Side-chain swaps in an antibody Fv modelled against a Rhodobacterales chemotaxis protein

Target, a Rhodobacterales chemotaxis protein or possibly one domain of it: MSTSIPLNILMERLGKQLHRLAEMGADIEDAVGRTISRTAPSPSDLPTLQEIDNLVQSLQGLAGYVERLADQVDTIVRVDTSEPIRAVNQKSLAAVLIGCDTVAVEAGSADFF

Starting Fv, numbered sequentially along each chain: VH: EVQLVESGGGLVQPGGSLRLSCAASGFTQPLYATHWVRQAPGKGLEWVGWILPALGRKDYADSVKGRFTISADTSKNTAYLQMNSLRAEDTAVYYCARGSHKEEYWGQGTLVTVSS VL: DIQMTQSPSSLSASVGDRVTITCRASQDIEDLLAWYQQKPGKAPKLLIYSGSSLASGVPSRFSGSGSGTDFTLTISSLQPEDFATYYCQQLYSTRTTFGQGTKVEIK

Predicted starting complex, target first:
Amino acid sequence: MSTSIPLNILMERLGKQLHRLAEMGADIEDAVGRTISRTAPSPSDLPTLQEIDNLVQSLQGLAGYVERLADQVDTIVRVDTSEPIRAVNQKSLAAVLIGCDTVAVEAGSADFF
Amino acid sequence: EVQLVESGGGLVQPGGSLRLSCAASGFTQPLYATHWVRQAPGKGLEWVGWILPALGRKDYADSVKGRFTISADTSKNTAYLQMNSLRAEDTAVYYCARGSHKEEYWGQGTLVTVSS
Amino acid sequence: DIQMTQSPSSLSASVGDRVTITCRASQDIEDLLAWYQQKPGKAPKLLIYSGSSLASGVPSRFSGSGSGTDFTLTISSLQPEDFATYYCQQLYSTRTTFGQGTKVEIK
């Protein structure tokens, strides 16, 4: 597997992962919101929902930003991922970023990000 | 509006020289390379080379290395293909291209004919 | 350099037909493959990037599949404007290469 990857492709992969994280956050927000509406709210419920919404909006913004940055870079521009990928402890995320594995998320999988 | 316009093609004798230009407009991104691609009459596409002025890098196909030189004048937003020691097999339409992996822009092409 | 081999070299088809063109790389190129359409006297036009992603403004009847060494371009229902020559291109190497092309003609 090549550790030299086109920068624009790497940025697209990162943007896709940020979108998926935003989708997961929205699903969590919906689940928490349903639980709160079925029970008496506590002092921390509304601020917690607002934090989750801020997380989702931030991930969506970052994903879009990175994807637009990728549009400004020719495929000829490459980066060596051998050192930076060491910062990514989650193996399934690391694999997607370097193009070794396009992970289809199974229900209940704990290893996908 | 984004445009690329090639110029400088024509008829030249074997062993001769010719300089092609690729004038770009509407491109402000420093990390776009200019690629040269040629197509002989009735044949397929062949990559010739590229230049990335922002990083001072360029490369050539083996078939033209040592005979062709790619250069750029960033103040004029123009790339050049200097072709020396031309051969009959260099006869082709020459295109320049720039852009991202998702959105590429191509010029109209300029014909180079190498013939006695 | 990485060699790209297209099949078939040409084909004849009728409007409405499903057309399949293949491209084989001489080594694993991951999904770093593009497909182009070229009409006579015109520059190539990008159809598919990264193996399967549809370029902006390209009709959904075009699709790409494959990874590694074997790639396919499919036109699900051929239209009159689709008669052209199609090329694959690998971008795995900075020394990019094209397939020899596939000419799609009207029957």

All structures and effects on binding are computational calls from a model of the interface, not measurements.

Variant 1. Predicted affinity following heavy-chain H35W + light-chain Y92T decreases relative to the parent, the best design so far. H35 grazes target D74 and I76, and Y92 hydrogen-bonds to target R78 through its backbone. The variant has no reliable pose. Tryptophan may be too bulky here, but either swap could be responsible.

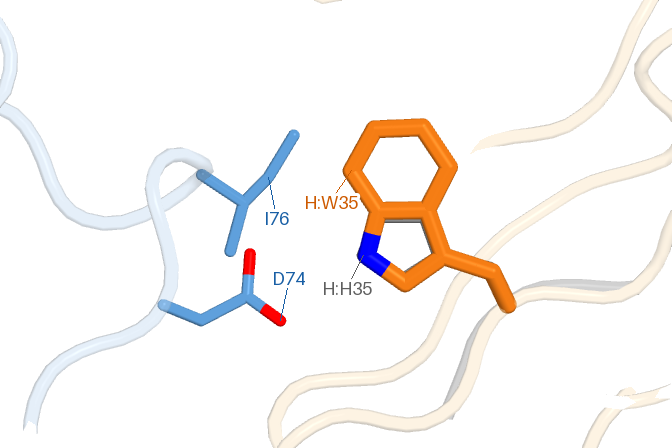
Heavy-chain H35W overlaid on the parent's pose near target D74 and I76, with the old side chain gray, the new one orange and target residues blue. The close-ups each come from a single predicted structure, whose polar contacts are dashed; the text goes by what most predictions agree on, which may be fewer bonds.

Variant 2. With light-chain T94G, the Fv is predicted to bind more loosely. T94, in CDR-L3, packs against target I76 and R78. Glycine removes that side chain and adds flexibility, either of which could explain why the model finds no settled pose.

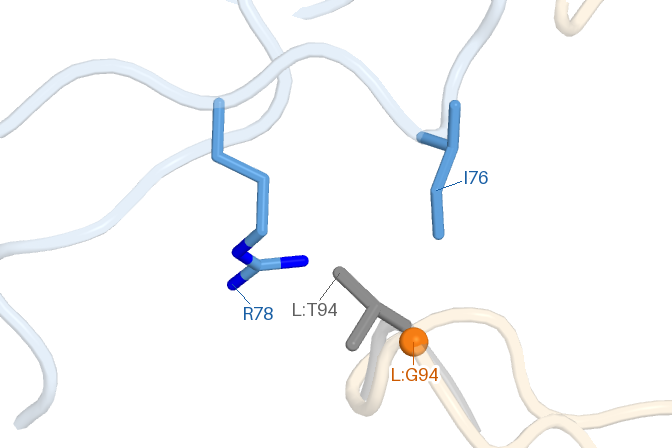
Light-chain T94G with target I76 and R78.

Variant 3. For heavy-chain K102N, computed binding stays about level, and the parent is kept. This CDR-H3 lysine forms salt bridges with target E12 and D71, whereas asparagine only hydrogen-bonds to D71. Light-chain Y49 gains a hydrogen bond to target E12, and light-chain E30 loses its salt bridge with target R13. The lysine's charge appears dispensable.

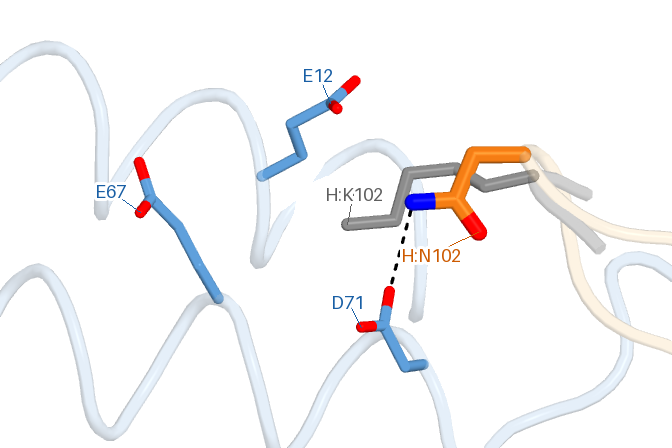
Heavy-chain K102N with target E12, E67 and D71.

Variant 4. Heavy-chain Q29E + Y32N shifts predicted binding unfavorably. In the parent's CDR-H1, Q29 rests on target Q72, while Y32 covers target Q72 and V73 and hydrogen-bonds to the D71 backbone. The variant cannot be placed confidently. Losing the ring's packing or adding negative charge near an acidic surface could account for this.

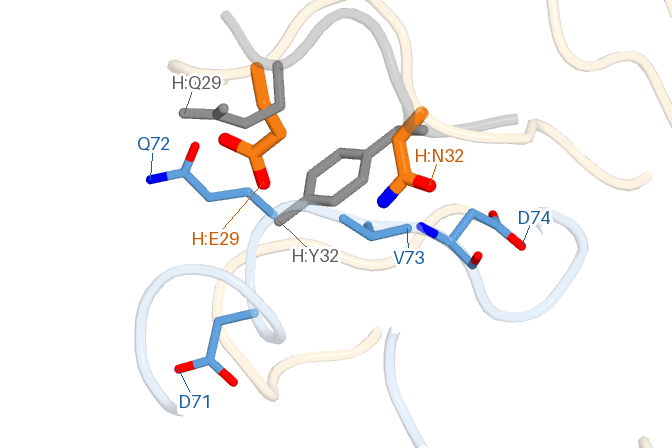
Heavy-chain Q29E + Y32N overlaid on the parent's pose, with target D71, Q72, V73 and D74.

Variant 5. Modelled affinity following heavy-chain W50Y + light-chain S50Y is roughly maintained, and neither swap is kept. Heavy-chain Y50 packs against target I76 as tryptophan does. Light-chain Y50 turns a glancing contact with target I9 into packing and hydrogen-bonds to target N8 and T75. These gains may be offset elsewhere, as light-chain E30 loses target R13 and light-chain T94 loses target R78.

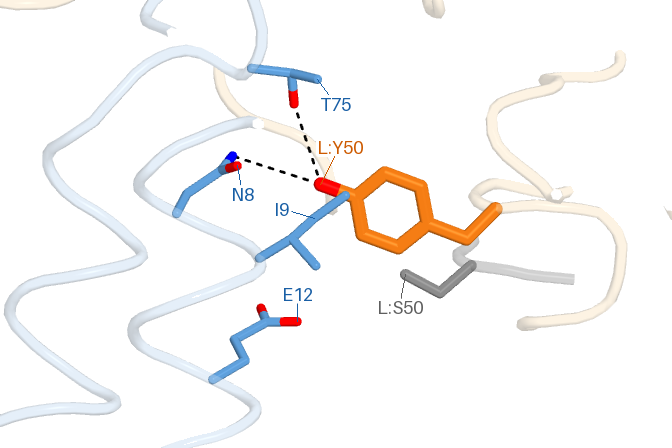
Light-chain S50Y with target N8, I9, E12 and T75.

Variant 6. With heavy-chain L31R + W50E, looser binding is predicted. L31 lies against target V73 and makes a backbone-to-backbone hydrogen bond with target D74, while W50 covers target I76. No dependable pose emerges, plausibly because both swaps put charges against hydrophobic side chains.

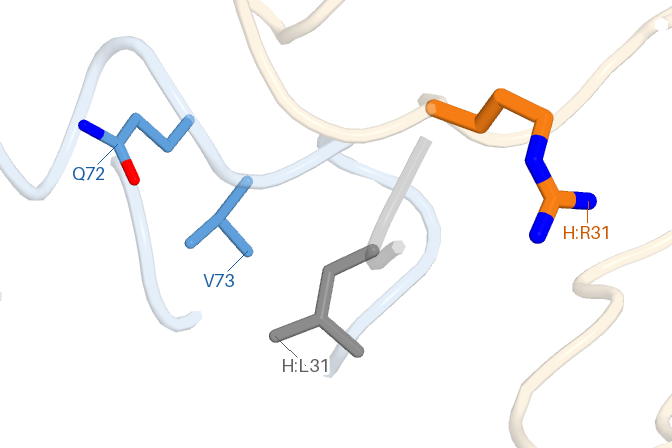
Heavy-chain L31R overlaid on the parent's pose, with target Q72 and V73.

Variant 7. For heavy-chain W50I + G99N, computed binding goes down, and the pose is uncertain. Isoleucine offers target I76 less surface than an aromatic ring. G99 only brushes target D74, but may leave no room for a side chain. The two effects cannot be separated.

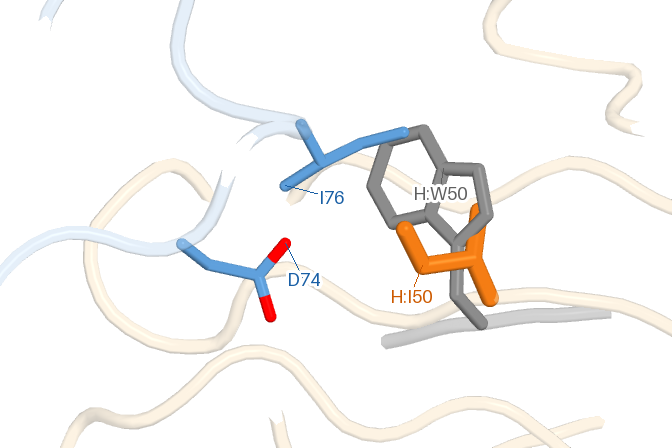
Heavy-chain W50I overlaid on the parent's pose, with target D74 and I76.

Variant 8. Light-chain Y92L + S93G moves predicted binding in an unfavorable direction and yields no firm pose. Y92 holds target R78 through its backbone, and S93 scarcely reaches that residue. These contacts explain little, although glycine might loosen the loop that presents the hydrogen bond.

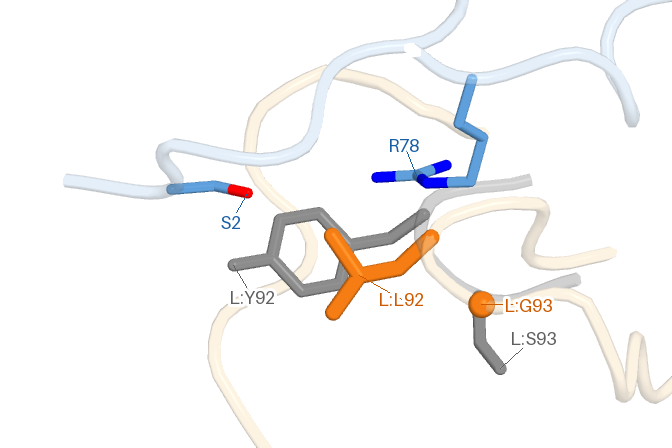
Light-chain Y92L + S93G with target S2 and R78.

Variant 9. Expected affinity following heavy-chain S100D + light-chain L32A decreases, and the complex cannot be modelled with confidence. S100 sits against target D71, which would probably repel an aspartate. L32 packs against target P6 and I9, a nonpolar patch that alanine is likely too short to cover.

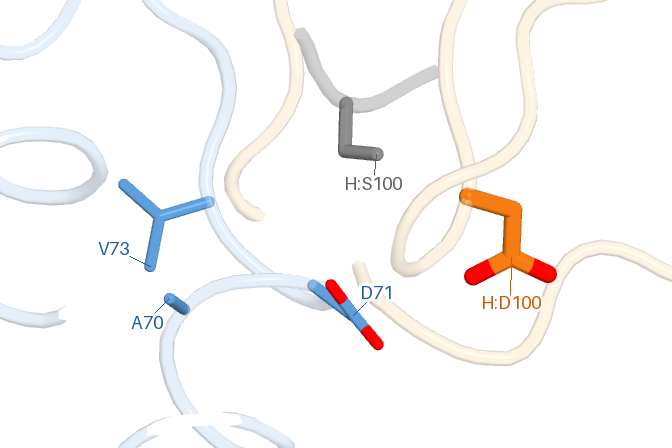
Heavy-chain S100D overlaid on the parent's pose, with target A70, D71 and V73.

Variant 10. With light-chain E30R, the Fv is predicted to bind more tightly, and this variant becomes the parent. The CDR-L1 residue trades its salt bridge with target R13 for hydrogen bonds to the backbone of target S2 and I98. Arginine's length and hydrogen-bond donors probably suit these exposed carbonyls. Elsewhere, light-chain Y49 engages target E12 and heavy-chain H35 packs against target I76, while heavy-chain K102 loses target E12 and light-chain L32 loses target I9.

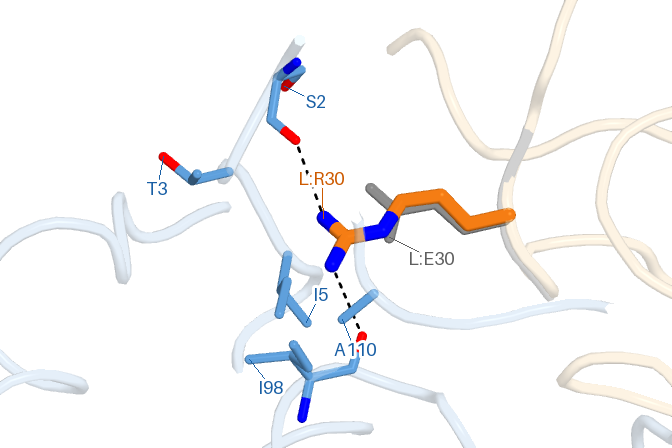
Light-chain E30R, with the earlier binder overlaid on the new pose, near target S2, T3, I5 and I98.

Variant 11. For light-chain R30N + L32Q, computed binding drops sharply, leaving no trustworthy pose. Asparagine is probably too short to reach the target S2 and I98 backbone as R30 does. Glutamine also puts a polar group where L32 meets target P6.

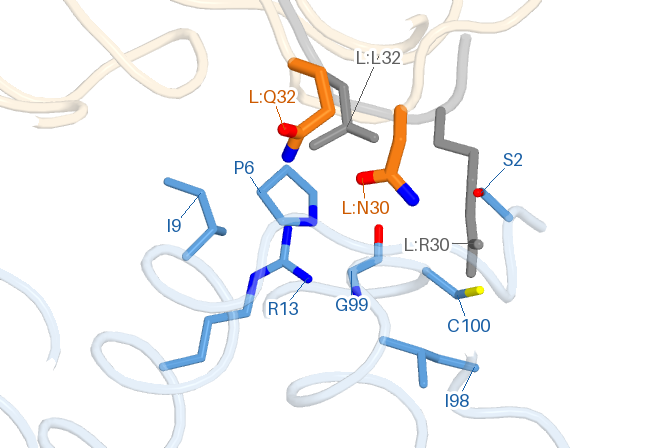
Light-chain R30N + L32Q with target S2, P6, I9, R13 and I98.

Variant 12. Heavy-chain Y32L + H101R shifts predicted binding favorably, and both swaps are carried forward. L32 gives up tyrosine's hydrogen bond to the target D71 backbone but still packs against target Q72, V73 and D74. H101 hydrogen-bonds to target N8 and E12, whereas R101 forms salt bridges with target E12 and D71 and retains packing against N8 and I9. Heavy-chain S100 gains hydrogen bonds to target N8 and the A70 and V73 backbone, while heavy-chain K102 releases D71. A cation bridging acidic helix residues is a plausible source of the gain, though neither swap is tested alone.

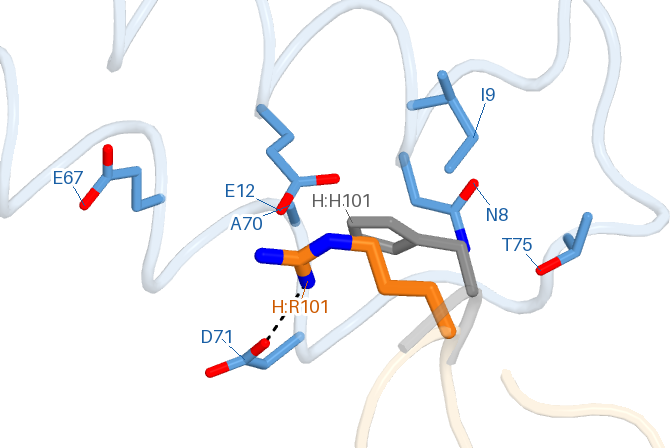
Heavy-chain H101R with target N8, I9, E12, A70 and D71.

Variant 13. Modelled affinity following light-chain T96Y is essentially maintained, so the parent stands. T96 has no stable contact with the target, whereas tyrosine reaches target I76. Light-chain L91 loses its packing against target T75, which may cancel the benefit.

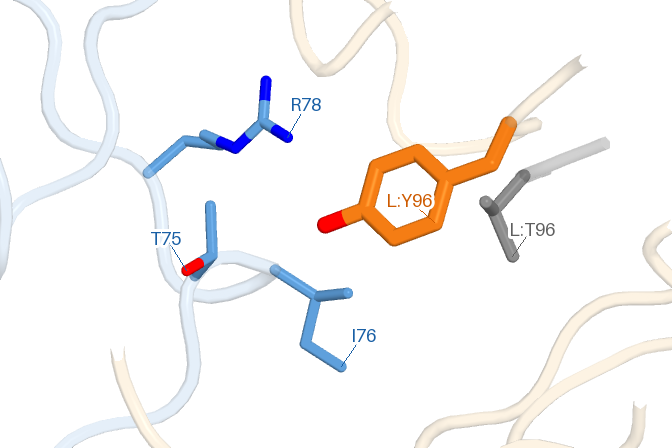
Light-chain T96Y with target T75, I76 and R78.

Variant 14. With light-chain Y92N + T96Y, tighter binding is predicted, and the pair enters the parent. N92 preserves the backbone hydrogen bond to target R78. Y96 again packs against target I76, which heavy-chain A33 and L52 now leave. Heavy-chain R101 adds a hydrogen bond to the target E67 backbone, while light-chain R30 comes close to the like-charged target R78. Since T96Y alone is neutral, Y92N makes the difference in this background, although its own contact does not show why.

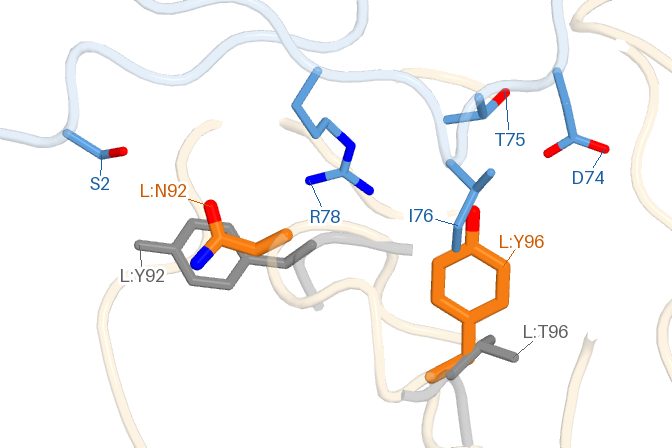
Light-chain Y92N + T96Y with target T75, I76 and R78.

Variant 15. For heavy-chain R57I + light-chain R30H, computed binding falls steeply. R57 only skims target I76, and isoleucine makes no lasting contact. R30, which in this parent packs against target S2 and hydrogen-bonds to the S4 backbone, gives way to a histidine that rests on target M1. Heavy-chain S100 also loses its hydrogen bonds to target N8, A70 and V73, suggesting that the disturbance spreads across the interface.

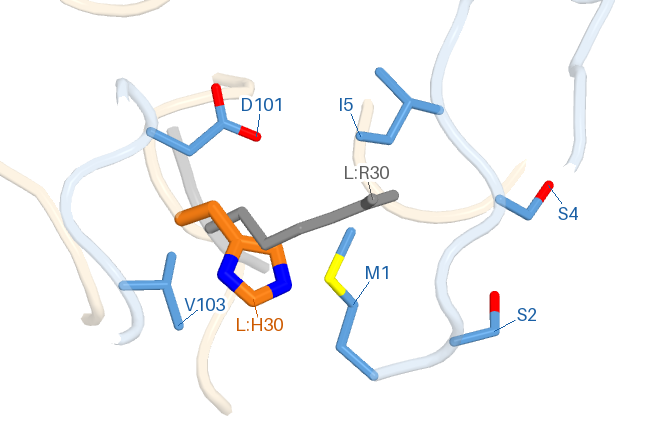
Light-chain R30H with target M1, S2, S4 and I5.

Variant 16. Light-chain L91H + Y96L causes a large unfavorable shift in predicted binding, with no credible pose. L91 hydrogen-bonds to target R78 through its backbone, and Y96 packs against target I76. A polar ring at 91 may unsettle CDR-L3, and leucine at 96 may fall short of I76.

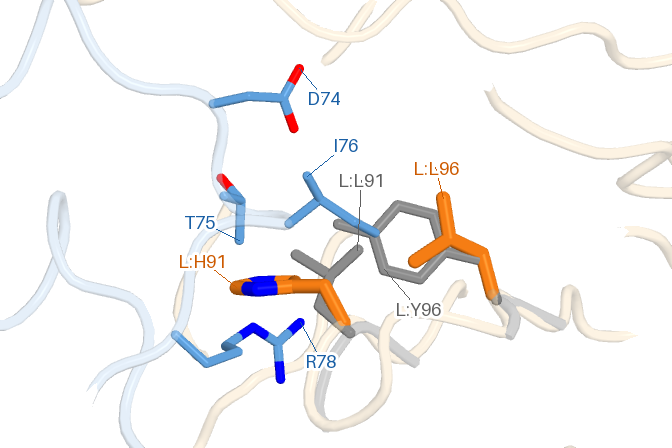
Light-chain L91H + Y96L overlaid on the parent's pose, with target D74, T75, I76 and R78.

Variant 17. Expected affinity following light-chain R30D + S93D decreases. D30 relieves the like-charge approach to target R78, but gives up target S2 and S4 and only grazes target R13 and G99. D93, like serine, hardly meets R78. Neither aspartate forms a salt bridge to make up for the lost contacts.

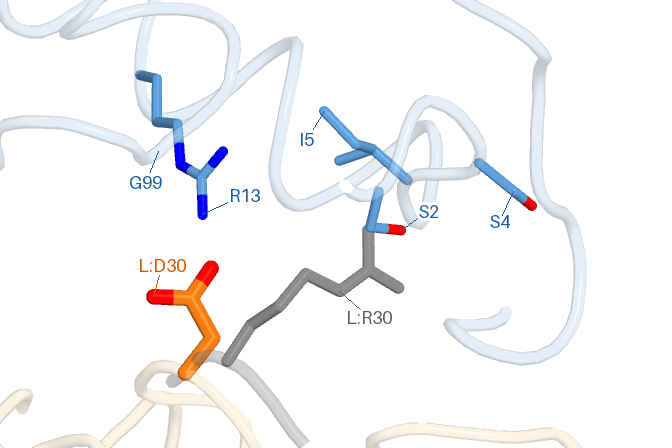
Light-chain R30D with target S2, S4, R13 and G99.

The best design is variant 14, which carries heavy-chain Y32L + H101R and light-chain E30R + Y92N + T96Y. It is predicted to bind far better than the starting Fv, with a moderately confident interface.

Its sequence: VH: EVQLVESGGGLVQPGGSLRLSCAASGFTQPLLATHWVRQAPGKGLEWVGWILPALGRKDYADSVKGRFTISADTSKNTAYLQMNSLRAEDTAVYYCARGSRKEEYWGQGTLVTVSS VL: DIQMTQSPSSLSASVGDRVTITCRASQDIRDLLAWYQQKPGKAPKLLIYSGSSLASGVPSRFSGSGSGTDFTLTISSLQPEDFATYYCQQLNSTRYTFGQGTKVEIK

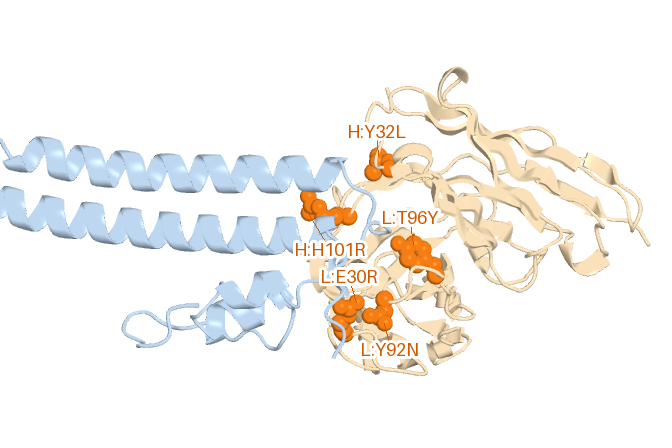
The whole final complex, with the target pale blue, the binder pale orange and side chains that differ from the start as orange spheres.

The predictions favor a long cation at heavy-chain 101, bridging target E12 and D71. It is supported by a small, neutral hydrogen-bonding residue at heavy-chain 100 and by light-chain Y49 against target I9 and E12. They also favor arginine at light-chain 30, reaching the target's N-terminal backbone, while light-chain D31 pairs with target R13.

Along target V73 to R78, the models favor nonpolar packing and backbone hydrogen bonds. Leucines at heavy-chain 31 and 32 cover V73, and heavy-chain H35 and the backbone of 31 and 33 hold D74. Aromatics at heavy-chain 50 and light-chain 96 join light-chain T94 around I76. The light-chain backbone at 91 and 92 holds R78, with asparagine preferred to tyrosine at 92 when Y96 is present.

The predictions argue against glycine at light-chain 94. Less certainly, because these swaps come in pairs, they disfavor shorter residues at light-chain 30, small or polar ones at light-chain 32, charges against target V73 or I76, an acid beside target D71, and added bulk at heavy-chain 35 or 99.